Student: The target is a DUF5640 domain-containing protein from Gammaproteobacteria: MNHLTRSYKLFAVVCLSAFLFACASTPNYSEYILGQWDTEISGFPITLEYSDTEISVIGFGQSIPYVLEGNTISFEFQGMQVSTIEIVSDNEMVHTNTTTQAEQTMKRKL

The starting nanobody, numbered sequentially along its chain, is: QVQLVESGGGPVEAGGSLRLSCAASGRPPKRYVMAWFRQAPGKEREFLSVLLGNGIILSIADSVKGRFTMSRDPAKITVYLQMNGLKPEDTAVYYCAAVEYSGDIDYLDASDYADWGQGTQVTVSS

This is the structural model for those sequences.
Amino acid sequence: MNHLTRSYKLFAVVCLSAFLFACASTPNYSEYILGQWDTEISGFPITLEYSDTEISVIGFGQSIPYVLEGNTISFEFQGMQVSTIEIVSDNEMVHTNTTTQAEQTMKRKL
Amino acid sequence: QVQLVESGGGPVEAGGSLRLSCAASGRPPKRYVMAWFRQAPGKEREFLSVLLGNGIILSIADSVKGRFTMSRDPAKITVYLQMNGLKPEDTAVYYCAAVEYSGDIDYLDASDYADWGQGTQVTVSS
């Protein structure tokens, strides 16, 4: 009885603490993605830049508008591209293409 | 050393089409970026298109968007420029250019490219 009661109370506290930390640490994706990010495309180390409305590839002089809804980003590039964003840390995110399930790791450029 | 050789130029009537080829020979680096430029008489070289990886086109000039398409033969280091709906203002010497990828390069800037072909003349008559 006492052991089970302590386990339930500890579980409830841990769940509440995890909920509070998740709420407090949940980033605004639109602010989080801004700036320059290093990634790899076909073996090439590419830097992408996200503005509040567009994605560009540094050195290639083009930008493409994107739409961000929650953790889902979409843009037209050789067809409609739709990905979900996973935040790994302040300086690392992973985009997963919803059609192909391909993952693309991006590291924030200082 | 890498040598680039363009071919496929020539005279064409307005509204016509041409396909340019650029073959690379020698020992190109693994991360080779290839582009098309053109130079009309009395003008500076104009960026047209740049291709990365397995045919990913990273940029194309607005003046030719919708009419020109760049592509690559994945089995060889050969790039193509398909030119449709040609106009007299497309008359120029067309150049293939290439460089090893670097994060510090402006790929629209002709001065940043290390390897150049001799050019192929395209002349569009009205």
């Amino acid at each position: 009885m006492n052991h089970l009661t302590r386990s339930y109370k500890l579980f409830a506290v841990v769940c509440l603490s995890a909920f509070l930390f998740a709420c407090a640490s949940t980033p605004n994706y639109s602010e989080y993605i801004l700036g320059q990010w290093d990634t790899e495309i076909s073996g090439f180390p590419i830097t992408l830049e996200y503005s509040d409305t567009e994605i560009s590839v540094i050195g290639f002089g083009q930008s493409i508008p994107y739409v961000l809804e929650g953790n889902t980003i979409s843009f037209e590039f050789q067809g409609m591209q739709v990905s979900t964003i996973e935040i790994v840390s302040d300086n690392e995110m992973v985009h997963t293409n919803t059609t192909t399930q391909a993952e693309q790791t991006m590291k924030r450029k200082l | 050393q890498v040598q680039l050789v363009e071919s496929g130029g020539g005279p064409v009537e307005a509204g016509g089409s041409l396909r340019l080829s650029c073959a690379a020979s020698g020992r190109p680096p693994k991360r080779y970026v290839m582009a098309w430029f053109r130079q009309a008489p009395g003008k500076e070289r104009e960026f047209l298109s740049v291709l990365l990886g397995n045919g990913i086109i990273l940029s194309i000039a607005d003046s030719v968007k919708g009419r020109f398409t760049m592509s690559r033969d994945p089995a060889k280091i050969t790039v193509y420029l398909q030119m449709n709906g040609l106009k007299p203002e497309d008359t120029a010497v067309y150049y293939c250019a290439a460089v090893e990828y670097s994060g510090d390069i402006d790929y629209l800037d002709a001065s940043d490219y290390a390897d150049w072909g001799q050019g192929t003349q395209v002349t569009v008559s009205s």

Tutor: Every structure and effect described here comes from a computed prediction, not a measurement.

Student: Is L52V/S59Y bad news for binding?

Tutor: Yes, predicted binding suffers badly. In the binder's CDR2, L52 rests against target F44 and I46, while S59 hydrogen-bonds to the target's F60 backbone. The variant has no reliable pose. Shortening the leucine or crowding the serine's site could be responsible.

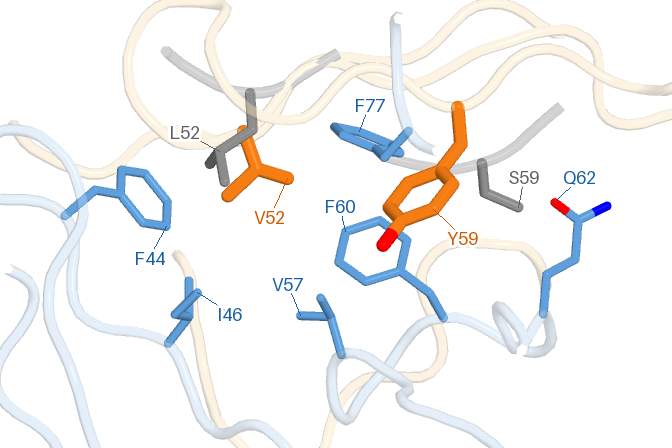
L52V/S59Y near target F44, I46, F60 and Q62, with old side chains gray, new ones orange and target residues blue. These views use one predicted model apiece and draw its polar contacts as dashes; only those that persist from model to model count as bonds in the text.

Student: Does L108Q bind more tightly or more loosely than the starting design?

Tutor: Far more loosely, by prediction. L108 in CDR3 lies against target F60 and G61, and with glutamine no dependable pose emerges. A polar amide probably suits that aromatic surface poorly.

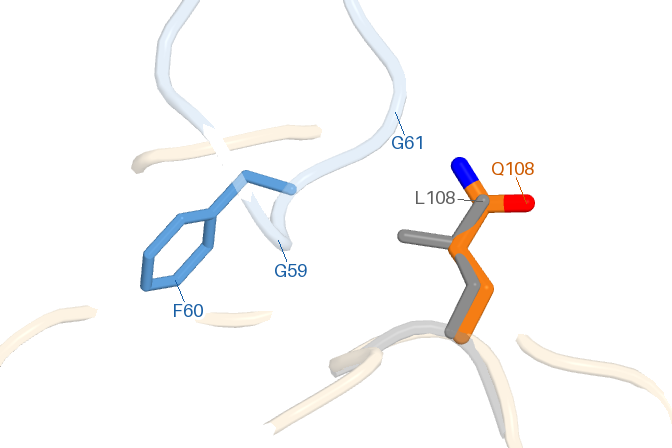
L108Q overlaid on the earlier pose, beside target G59, F60 and G61.

Student: How does L58M/G103K alter the interaction?

Tutor: The predicted interaction is enhanced, making this the working design. In CDR3, G103 has no steady contact, whereas lysine forms a salt bridge with target D38 and touches P45, despite the target's positive K109 nearby. In CDR2, M58 trades leucine's packing on target F60 for a graze of Q62. The salt bridge plausibly helps, but neither substitution is tested alone.

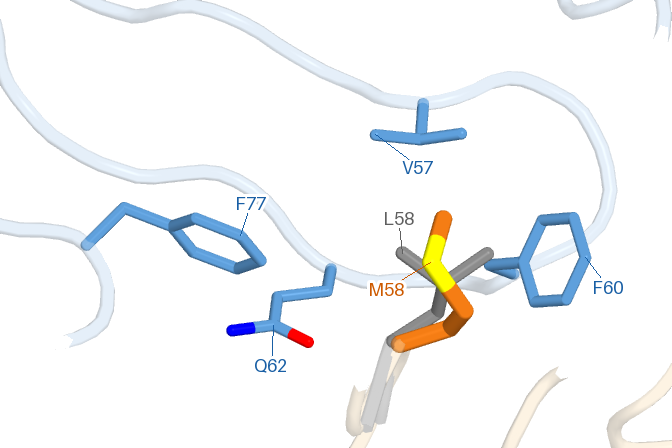
L58M with target V57, F60, Q62 and F77.

Student: Briefly: I56F/S59R and binding?

Tutor: The pair is predicted to impair it. In CDR2, F56 settles against target I41, which isoleucine only brushes. R59 hydrogen-bonds to target Q62 and the G61 backbone, but gives up serine's bond and packing with F60. That loss may outweigh the gains.

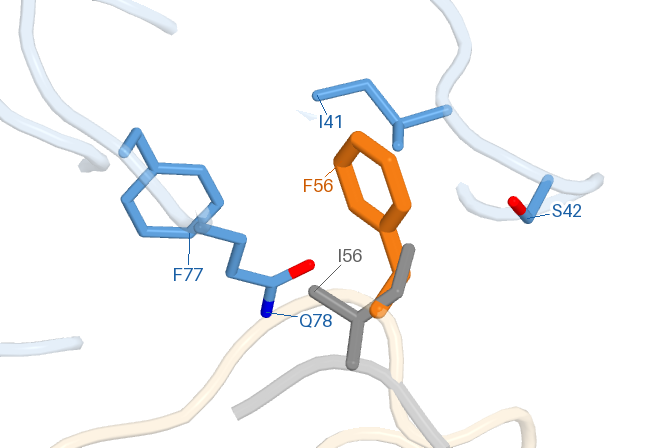
I56F with target I41, S42, F77 and Q78.

Student: What does R31K/N54S do to binding?

Tutor: Nothing notable; predicted binding holds steady, and the working design stays. In CDR1, lysine keeps arginine's hydrogen bond to the target's G43 backbone and its packing against F44. Binder position 54 has no steady contact either way.

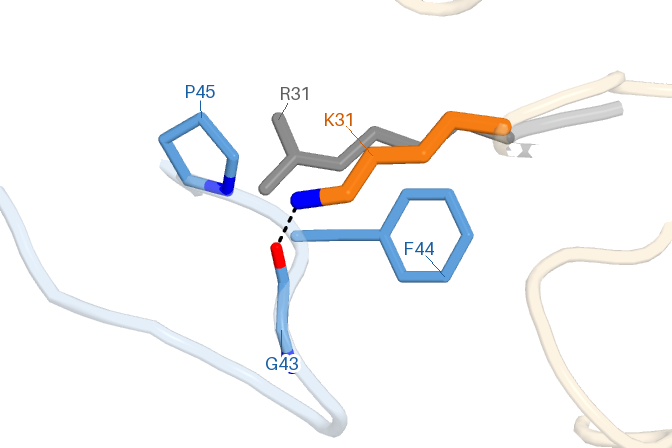
R31K with target G43, F44 and P45.

Student: Is I105L/L108F bad news?

Tutor: Yes, modelled binding suffers. Binder position 105 still just grazes target G59, and F108 covers target F60 and G61 as leucine does. Binder K103 loses its packing on target P45, but the contacts at the substituted sites offer no explanation.

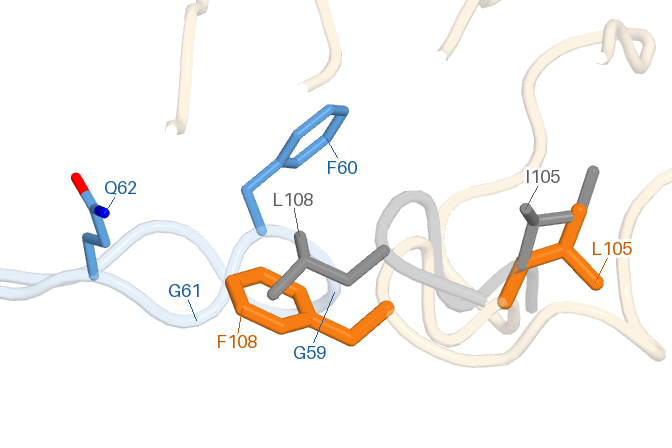
I105L/L108F with target G59, F60, G61 and Q62.

Student: Does I56L/Y101N bind more tightly or more loosely than the working design?

Tutor: Neither; it is expected to bind about as well, and is not kept. In CDR3, N101 retains tyrosine's packing on target F44 and P45 and its hydrogen bond to the P45 backbone, but loses I46 and F60. Binder L56 makes firmer contact with target F77. Either the ring is dispensable or L56 compensates.

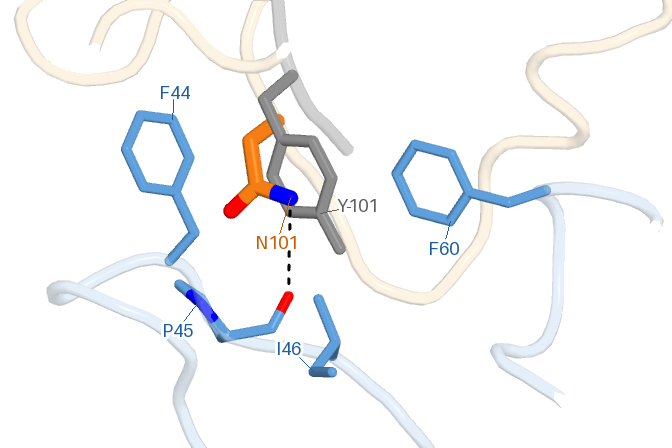
Y101N with target F44, P45, I46 and F60.

Student: How does S59D/Y101R alter the interaction?

Tutor: The computed interaction is greatly diminished, with no trustworthy pose. Binder S59 and Y101 both touch target F60 and hydrogen-bond to the target backbone. Burying charges beside that nonpolar ring is probably costly, though either substitution could dominate.

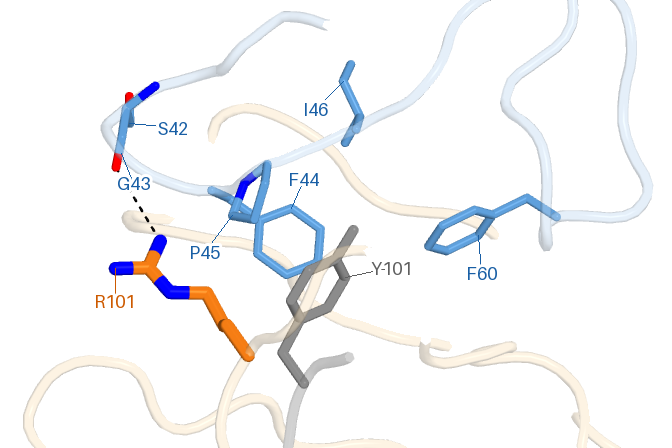
Y101R with target F44, P45, I46 and F60.

Student: Briefly: Y101H/Y107F and binding?

Tutor: Predicted binding is impaired. H101 keeps target F44 and P45, including the backbone bond, but loses I46 and F60. In CDR3, F107 preserves tyrosine's backbone-to-backbone bond with target G59 and its packing on F60. The N101 variant loses the same contacts without penalty, so those losses alone do not explain this result.

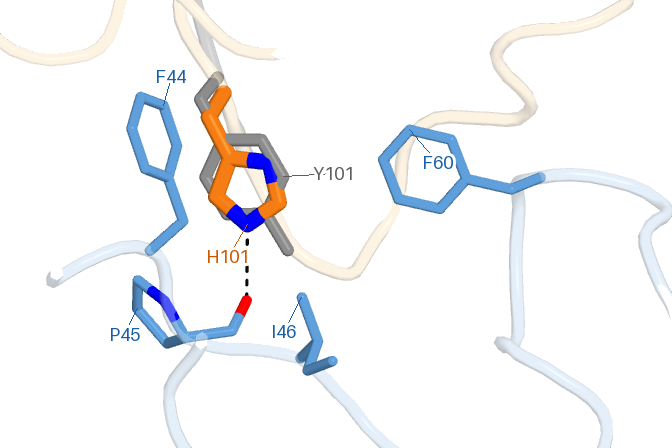
Y101H with target F44, P45, I46 and F60.

Student: What does D106P do to binding?

Tutor: It strengthens predicted binding and joins the working design. Either residue only skims target G59, but other contacts appear: binder D104 hydrogen-bonds to target T47, binder K103 reaches target I46, and binder I56 meets target F44. Proline restricts the backbone and may hold CDR3 in a favorable shape. Removing a charge could also matter.

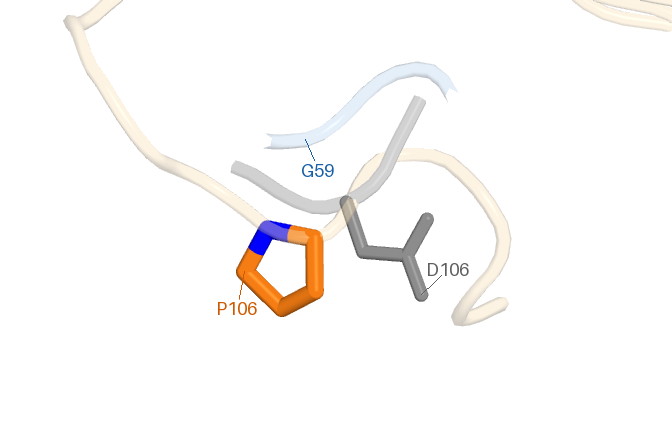
D106P beside target G59.

Student: Is V50D/Y101V bad news?

Tutor: Yes, predicted binding suffers severely, and the pose becomes uncertain. Binder V50 and Y101 both lean on target F60. Aspartate would bring a charge to that ring, and valine's side chain cannot hydrogen-bond to the target's P45 backbone. Both may contribute.

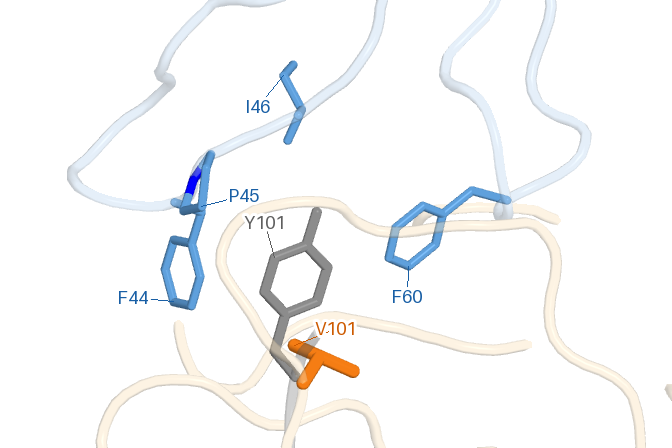
Y101V overlaid on the earlier pose, with target F44, P45, I46 and F60.

Student: Does I57V/D112E bind more tightly or more loosely?

Tutor: More tightly, by prediction, so both are carried forward. The binder's I57 contacts target V57 and F60, while its valine replacement only brushes target F77 and Q78. CDR3 position 112 has no steady contact before or after. However, binder N54 now hydrogen-bonds to target S42 and touches F44, and binder I56 moves from target F44 to F77. CDR2 may be settling differently, though neither substitution can take sole credit.

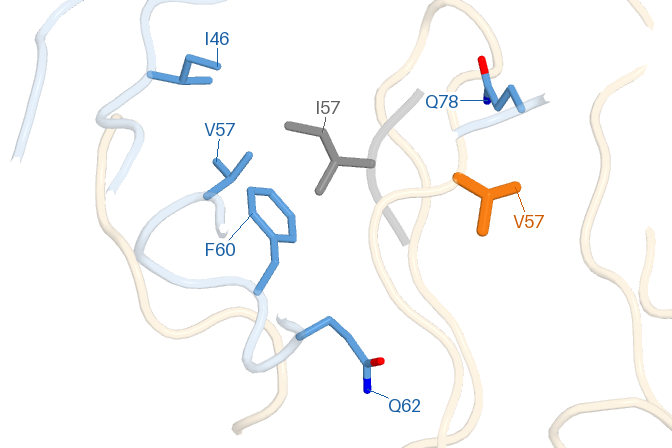
Binder I57V with target I46, V57, F60, Q62 and Q78.

Student: How does R31K/S111G alter the interaction?

Tutor: It leaves the modelled interaction essentially unaltered, and is not adopted. K31 again reproduces arginine's contacts with target G43 and F44. Neither serine nor glycine at CDR3 position 111 steadily engages the target.

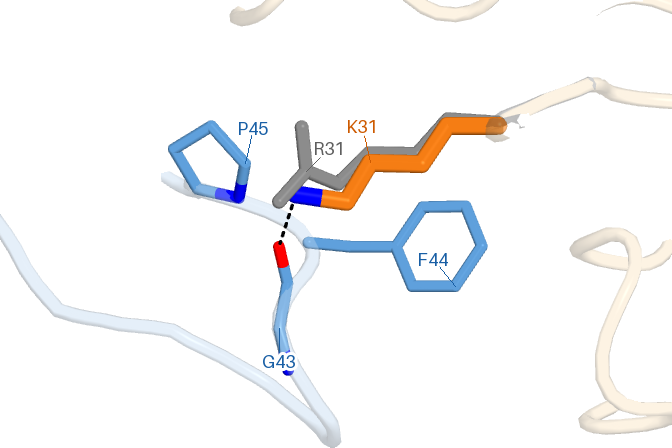
R31K beside target G43, F44 and P45.

Student: Briefly: Y101A/L108E and binding?

Tutor: The pair sharply impairs predicted binding. A101 keeps only target F44, losing P45, its backbone bond and F60. E108 still lies on target F60 and G61, where a carboxylate is probably unwelcome. Binder I60 also loses its backbone bond to target Q62, and binder D104 leaves target I58.

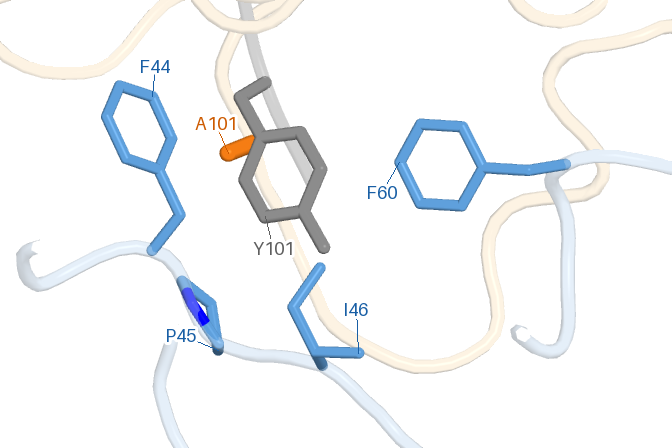
Y101A with target F44, P45, I46 and F60.

Student: What does R31K do alone?

Tutor: Nothing notable; computed binding holds steady, and arginine stays. Here lysine touches target G43 and F44 without the hydrogen bond, suggesting that this bond contributes little.

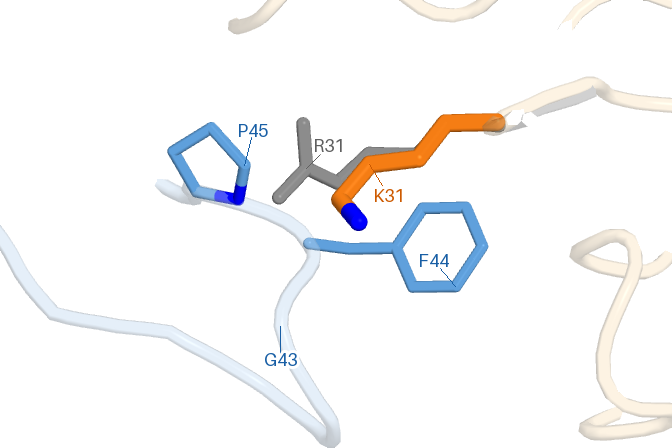
R31K near target G43, F44 and P45.

Student: Is P106L/L108I bad news?

Tutor: Yes, predicted binding falls steeply. L106 makes fuller contact with target G59, but I108 keeps only target G61 and loses F60. Binder D104 loses target T47 and I58, and binder N54 loses target F44, although binder K103 gains a bond to T47. Isoleucine's different branching may fit poorly, and removing proline may loosen the loop.

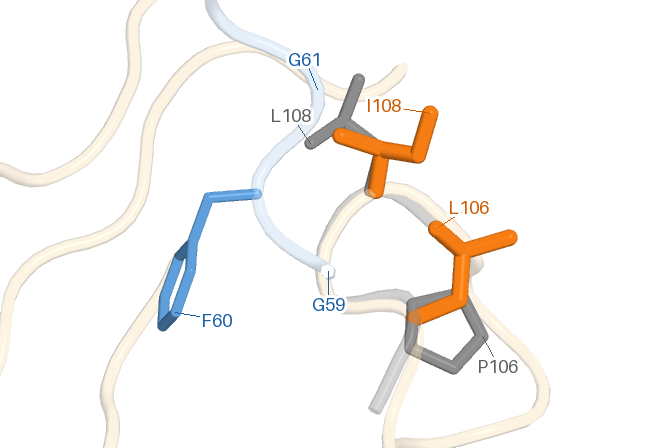
P106L/L108I with target G59, F60 and G61.

Student: Which design comes out best overall?

Tutor: The one carrying I57V/L58M/G103K/D106P/D112E, predicted with a confident interface to bind far better than the start: QVQLVESGGGPVEAGGSLRLSCAASGRPPKRYVMAWFRQAPGKEREFLSVLLGNGIVMSIADSVKGRFTMSRDPAKITVYLQMNGLKPEDTAVYYCAAVEYSKDIPYLDASEYADWGQGTQVTVSS

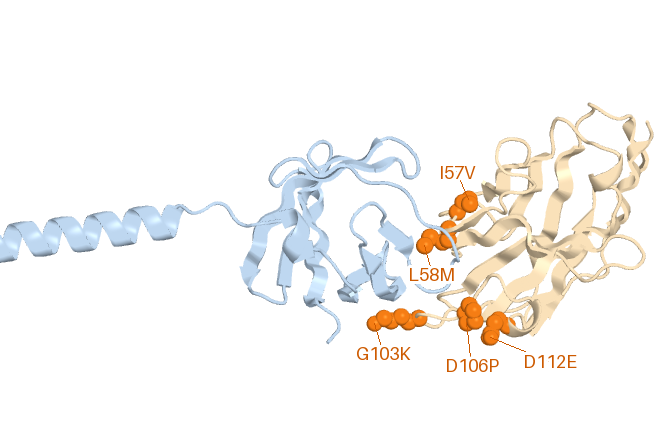
The final complex, with the target pale blue, the binder pale orange and side chains that differ from the start as orange spheres.

Student: What does this target want from a binder?

Tutor: The predictions favor nonpolar cover for two target rings, F44 and F60. Binder V50, M58, Y107 and L108 surround F60, while L52 and Y101 reach both. Leucine looks best at 108: glutamine alone is very costly, and every pair that replaces it also fares worse.

They also favor hydrogen bonds to the target backbone, from a small serine at binder position 59, the backbone of 107, and an uncharged side chain at 101, where tyrosine is retained and asparagine is tolerated alongside I56L. In CDR3, proline at 106 is the one gain shown in isolation. Nearby, binder K103 and D104 pair with the opposite charges of target D38 and K109. Binder position 31 accepts arginine or lysine.

The predictions argue against new charges around target F60, bulky residues at binder position 59, and small nonpolar ones at 101, though these warnings all come from paired substitutions.